Student: The target, an alpha-isopropylmalate synthase regulatory domain-containing protein from Bacillaceae, reads: MKYYSDNFYELIDLQVISNPIFPSASVKIKKGNQIFMSSTFGSGPIDALYSSIKEIIDLDIKLLEYKIRSVSRGKEALGKVKLQVDYKGEKYIAKTTDTDVIKSSALAYINVVNSNVVGNLLPV

The starting design, an 85-residue minibinder, reads: QSLSELLSRFSEEEFRAVIEELGVEPEFSDLMLELLQMFARMGGPSSDEEGREMKQRYRGVPPEERRRFIESMSRVVEALQRRAQ

Predicted starting complex, target first:
Amino acid sequence: MKYYSDNFYELIDLQVISNPIFPSASVKIKKGNQIFMSSTFGSGPIDALYSSIKEIIDLDIKLLEYKIRSVSRGKEALGKVKLQVDYKGEKYIAKTTDTDVIKSSALAYINVVNSNVVGNLLPV
Amino acid sequence: QSLSELLSRFSEEEFRAVIEELGVEPEFSDLMLELLQMFARMGGPSSDEEGREMKQRYRGVPPEERRRFIESMSRVVEALQRRAQ
Repeated sequence: MKYYSDNFYELIDLQVISNPIFPSASVKIKKGNQIFMSSTFGSGPIDALYSSIKEIIDLDIKLLEYKIRSVSRGKEALGKVKLQVDYKGEKYIAKTTDTDVIKSSALAYINVVNSNVVGNLLPV
Repeated sequence: QSLSELLSRFSEEEFRAVIEELGVEPEFSDLMLELLQMFARMGGPSSDEEGREMKQRYRGVPPEERRRFIESMSRVVEALQRRAQ
């Protein structure tokens, strides 16, 4: 049973380079049968991360809001990410949770694209 | 401590020496030197013309080589950090 379009994106790998005074990021993203890689630098680790993702997902997506907060679940501290974007005048929101807030941020971007932008653009 | 504050402590010759010492590939060396000098002046990428030029020059690196370039740049910055201590 097939559940994904060839146009859906999948986060395969990411790395935020560890030197905090030179923020940079690398991502590996699969689209269909193809794997794409991107690396860039930015004004901060999230800017670098989103810039690298935007190099692969070439859609006119505008970041409206990015929020992080800590959430406790029993014995674990989790990073919750809320991402709001604009695409062609429509607003979309993704929320993700992970102990790695960088990974959570990347997944929020990928999820908002897959669920709201790519999914809406594809004929059924 | 900002990248600009760190990098302003070094001359062009010191940048070249670290780039060579770390074995940075020749095709990356000139661009890397340019970026280090721009960071030293400006505090990194910005929305002004120099920041846009910096990003545009970086995009000249083939996409499949950009990870290697960024990793090499990080190693150079770390080496310079150690020399400033």

Where do they meet?

Tutor: On target strands carrying Gln15, Ile17, Ser24, Ser26, Ser39, Thr40 and Phe41, beside a loop bearing Ile21 and Phe22. Nothing here is measured in a lab: every structure and outcome is a computed prediction.

Student: What does the substitution R67K do? Binder Arg67 hydrogen-bonds to target Gln15 and Ser39 and rests against Ser26.

Tutor: Predicted affinity is essentially unchanged. Lysine only grazes Ser39, so arginine's contacts seem dispensable here. The starting design remains the incumbent, the best so far.

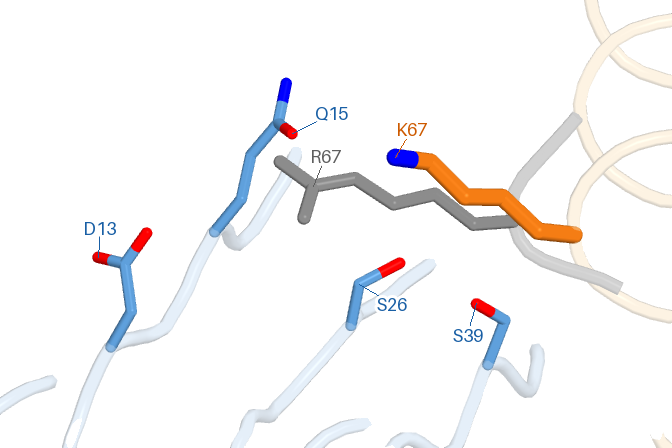
R67K near target Asp13, Gln15, Ser26 and Ser39, with the old side chain gray, the new orange and target residues blue. The close-ups each come from a single predicted structure, whose polar contacts are dashed; the text counts only contacts that most of the models share.

Student: And F28M? Binder Phe28, in helix 3, has no steady target contact.

Tutor: It is predicted to weaken binding, and the variant has no reliable pose. Contacts don't explain this; perhaps the ring supports the binder's fold.

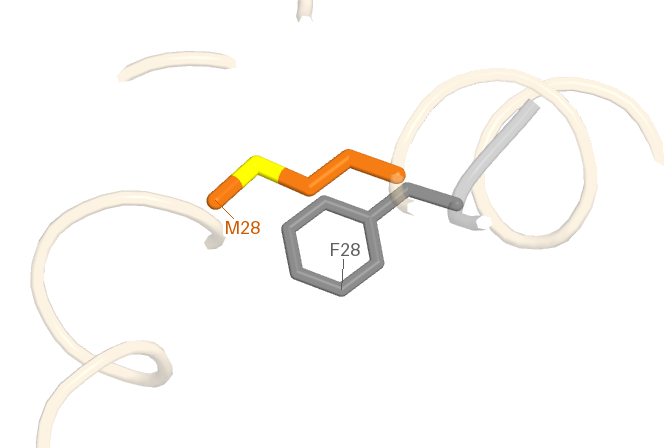
F28M, with no target residue close enough to draw.

Student: What about S8G, at a helix 1 serine that also makes no lasting contact?

Tutor: The modelled interaction holds level. Glycine stays clear of the target too, and the incumbent stands.

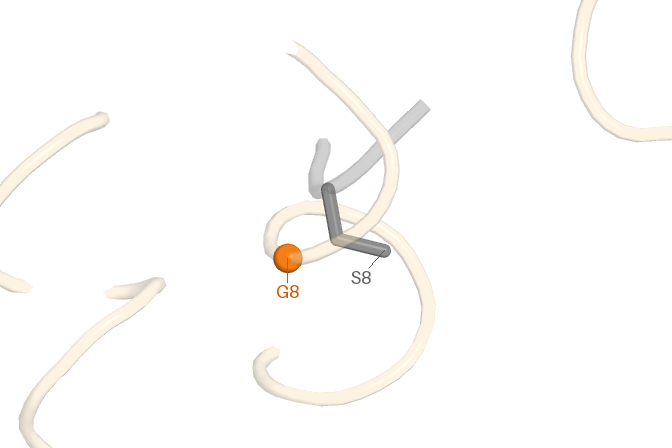
S8G, with no target residue within drawing range.

Student: Binder Arg66, in helix 5, brushes target Ser39 and Glu55. What happens with R66E?

Tutor: It is predicted to destabilize the complex, leaving the pose uncertain. The new negative charge probably repels Glu55.

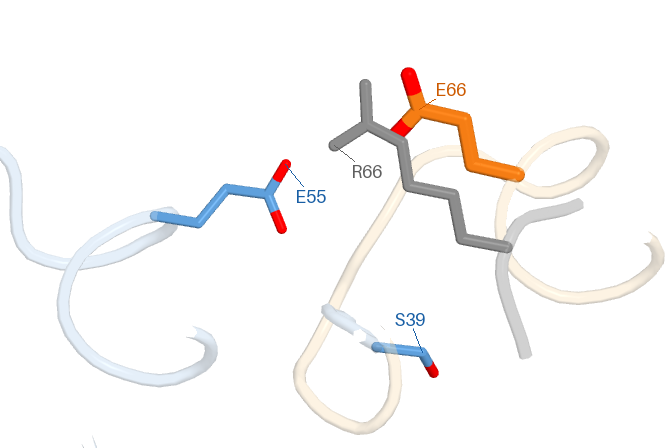
R66E laid onto the earlier design's pose, near target Ser39 and Glu55.

Student: Y58H? In binder helix 4, Tyr58 hydrogen-bonds to the backbone of target Ser39 and leans on Phe41.

Tutor: Predicted affinity is lower, with no dependable pose. Histidine may be too short to make the bond while covering Phe41.

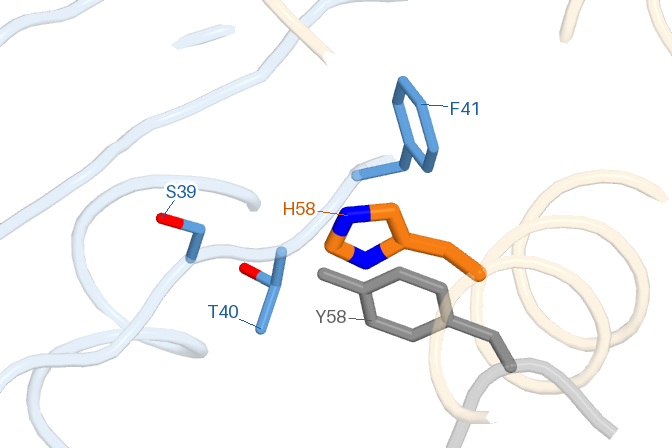
Y58H beside target Ser39, Thr40 and Phe41.

Student: How about R67I with Q81E? Arg67 reaches target Gln15, Ser26 and Ser39, while binder Gln81 lies against Ile21.

Tutor: The modelled interaction gets weaker, and the binder's placement is unclear. Isoleucine cannot hydrogen-bond through its side chain, and glutamate brings charge near a hydrophobic residue, but either could be responsible.

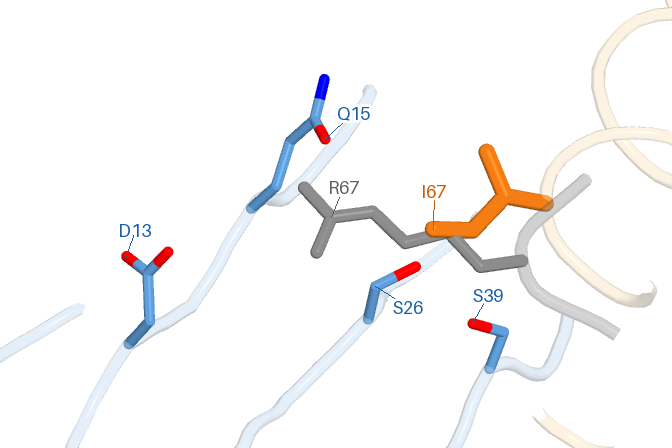
R67I near target Asp13, Gln15, Ser26 and Ser39.

Student: What of S74V? Ser74, in binder helix 5, only skims target Ile17, Asn19 and Phe22.

Tutor: This is predicted to strengthen binding and becomes the incumbent. Valine packs against Phe22, probably filling space that serine leaves empty. Elsewhere, binder Pro45 gains contact with target Gly42, while Gln81 loosens from Ile21.

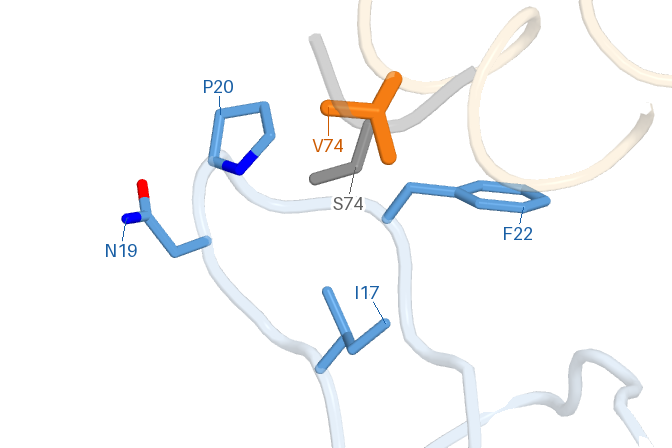
S74V among target Ile17, Asn19, Pro20 and Phe22.

Student: Then R66Y with Q81E? Binder Arg66 now forms a salt bridge with target Glu55, and Gln81 grazes Pro20 and Ile21.

Tutor: Predicted affinity is much lower, and no trustworthy pose emerges. Losing the salt bridge would fit the R66E result, though Q81E may contribute.

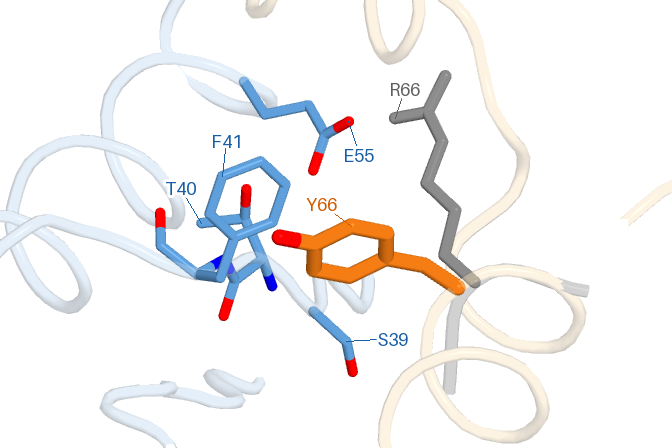
R66Y laid onto the earlier design's pose, near target Ser39, Thr40, Phe41 and Glu55.

Student: And L3A with E71Q? Binder Leu3 has only slight contact with target Ile21, and Glu71 has no steady partner.

Tutor: Together they are predicted to stabilize the complex, and both carry forward. Binder Ala3, Leu6 and Leu7 now pack against Ile21, while Gln71 remains unpartnered. Alanine may let helix 1 sit closer, or removing a charge may help; their effects can't be separated.

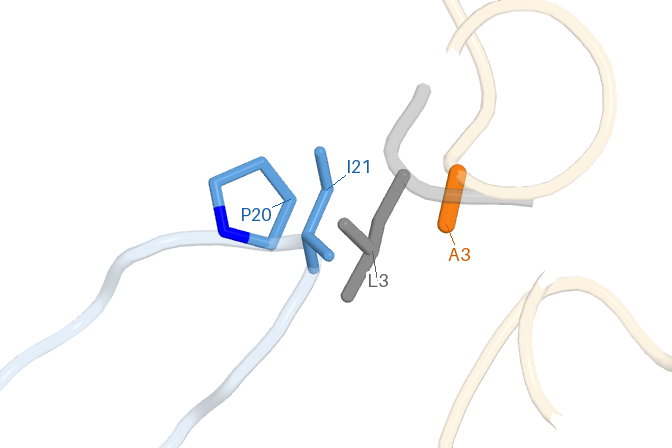
L3A beside target Pro20 and Ile21.

Student: What does I70V do? Binder Ile70 nestles among target Phe22, Ser24, Thr40 and Phe41.

Tutor: Predicted affinity stays about the same, so isoleucine remains. Valine makes only glancing contacts, a looser fit that is apparently tolerated.

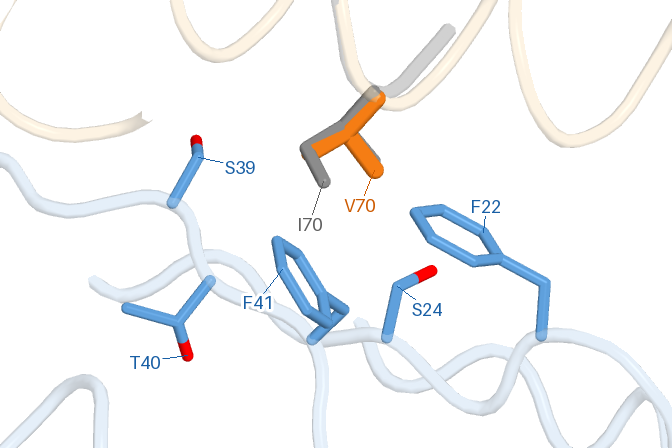
I70V among target Phe22, Ser24, Ser39, Thr40 and Phe41.

Student: F39V with P45T? Binder Phe39 meets target Phe22, and the loop residue Pro45 lies against target Pro23, Phe41, Gly42 and Ser43.

Tutor: The pair is predicted to diminish binding sharply, with no convincing pose. Lost aromatic packing, a floppier loop, or both could account for it.

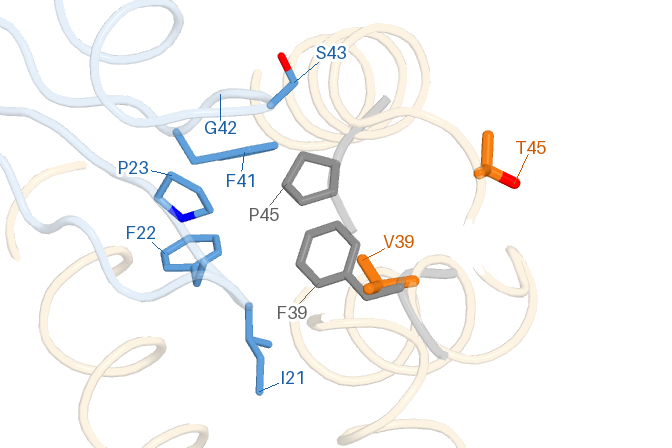
P45T and F39V laid onto the earlier design's pose, near target Ile21, Phe22, Pro23, Phe41, Gly42 and Ser43.

Student: What about V74N? Binder Val74 sits against target Ile17 and Phe22.

Tutor: The modelled interaction gets stronger, making this the incumbent. Asparagine keeps the Ile17 contact and hydrogen-bonds to target Ser24. Like valine it is bigger than serine, so the spot seems to reward filling, with room for a polar tip.

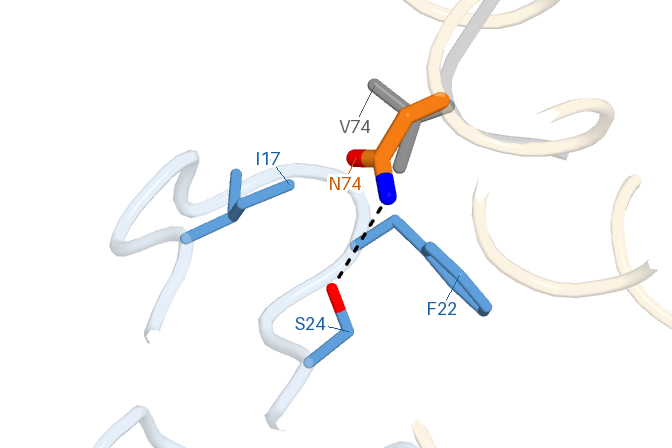
V74N near target Ile17, Phe22 and Ser24.

Student: And L35M? Leu35, in binder helix 3, rests on target Phe41.

Tutor: There is no appreciable change in predicted affinity, and leucine stays. Methionine reaches Phe22 as well, but Gln81 slips off target Ile21, perhaps offsetting that.

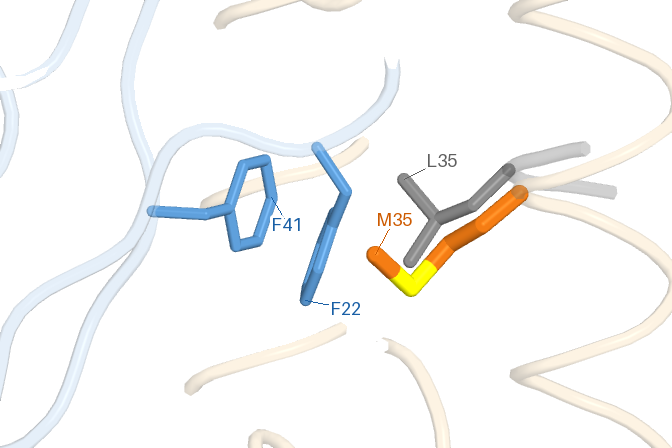
L35M beside target Phe22 and Phe41.

Student: How does Q81T fare? Binder Gln81 now hydrogen-bonds to target Asn19 and touches Ile21.

Tutor: It is predicted to weaken binding. Threonine loses the bond and scarcely reaches Ile21, presumably because it is too short.

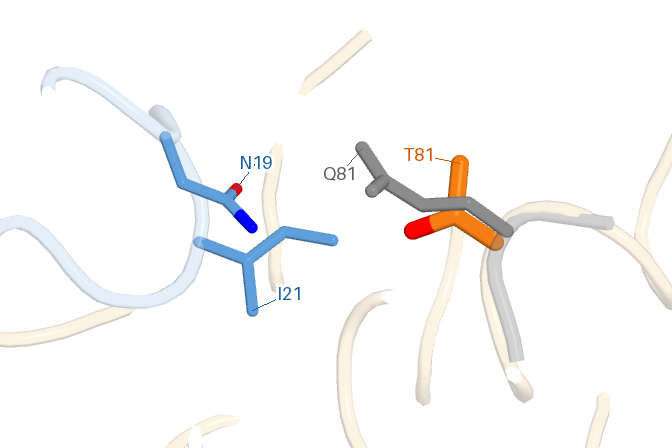
Q81T near target Asn19 and Ile21.

Student: What of I70L? Ile70 still contacts target Phe22, Ser24, Thr40 and Phe41.

Tutor: This is predicted to boost binding and takes over as incumbent. Leucine keeps those contacts and adds Ser39. Binder Arg67 gains a salt bridge with target Asp13, and Gln71 a hydrogen bond to Gln15, although Asn74 loses its bond to Ser24. Since isoleucine and valine perform alike, leucine's branching farther from the backbone may seat the helix better.

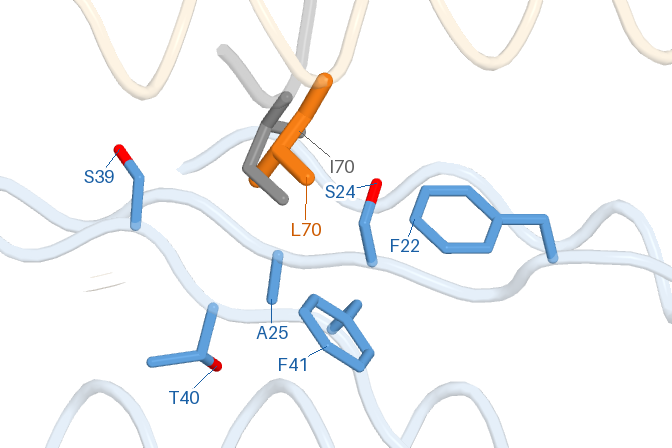
I70L among target Phe22, Ser24, Ala25, Ser39, Thr40 and Phe41.

Student: And Y58Q with M73V? Binder Tyr58 bonds to target Ser39's backbone and packs against Ser39 and Phe41; Met73 contacts Phe22.

Tutor: The modelled interaction gets far weaker. Gln58 keeps the bond but loses the packing, while Val73 touches Phe22 and Phe41. Binder Phe39 leaves Phe41, and Leu7 and Gln81 lose contacts with the target loop. Together with Y58H, this suggests tyrosine's large ring matters, though M73V may share the blame.

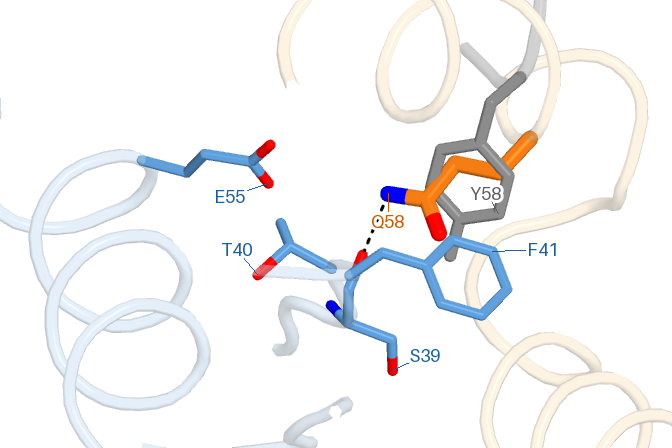
Y58Q near target Ser39, Thr40, Phe41 and Glu55.

Student: Which design is best overall?

Tutor: The one carrying L3A, I70L, E71Q and S74N, with a confidently modelled interface and much higher predicted affinity than the start: QSASELLSRFSEEEFRAVIEELGVEPEFSDLMLELLQMFARMGGPSSDEEGREMKQRYRGVPPEERRRFLQSMNRVVEALQRRAQ

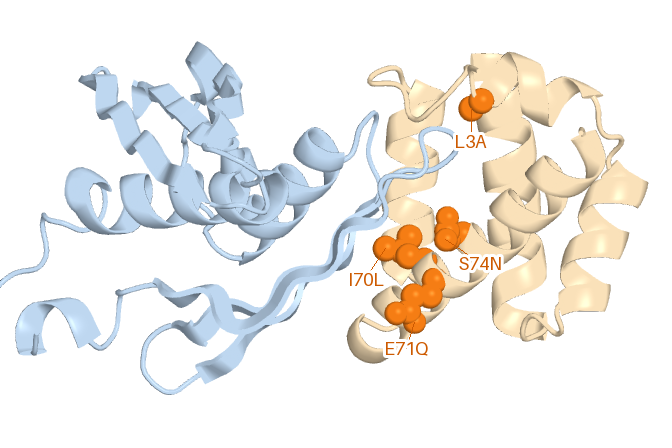
The final complex, with the target pale blue, the binder pale orange and side chains that differ from the start as orange spheres.

Student: So what does this target want?

Tutor: The predictions favor hydrophobic cover for its Phe22 and Phe41, supplied by binder Leu35, Phe39, Pro45, Tyr58, Met73 and a central Leu70. Binder Ala3, Leu6, Leu7 and Val77 enclose target Ile21.

Around that, they favor polar side chains with enough reach. Binder Tyr58 and Lys55 bond to the backbone of target Ser39 and Phe41, Asn74 and Gln81 to Asn19, and Gln71 to Gln15. Binder Arg66 and Arg67 pair with target Glu55 and Asp13, though lysine serves at 67 in the starting design.

On the binder, they argue against negative charge at 66, shortening Tyr58 or Gln81, replacing Phe39 and Pro45 together, and swapping Phe28 for methionine, even though it lies away from the interface.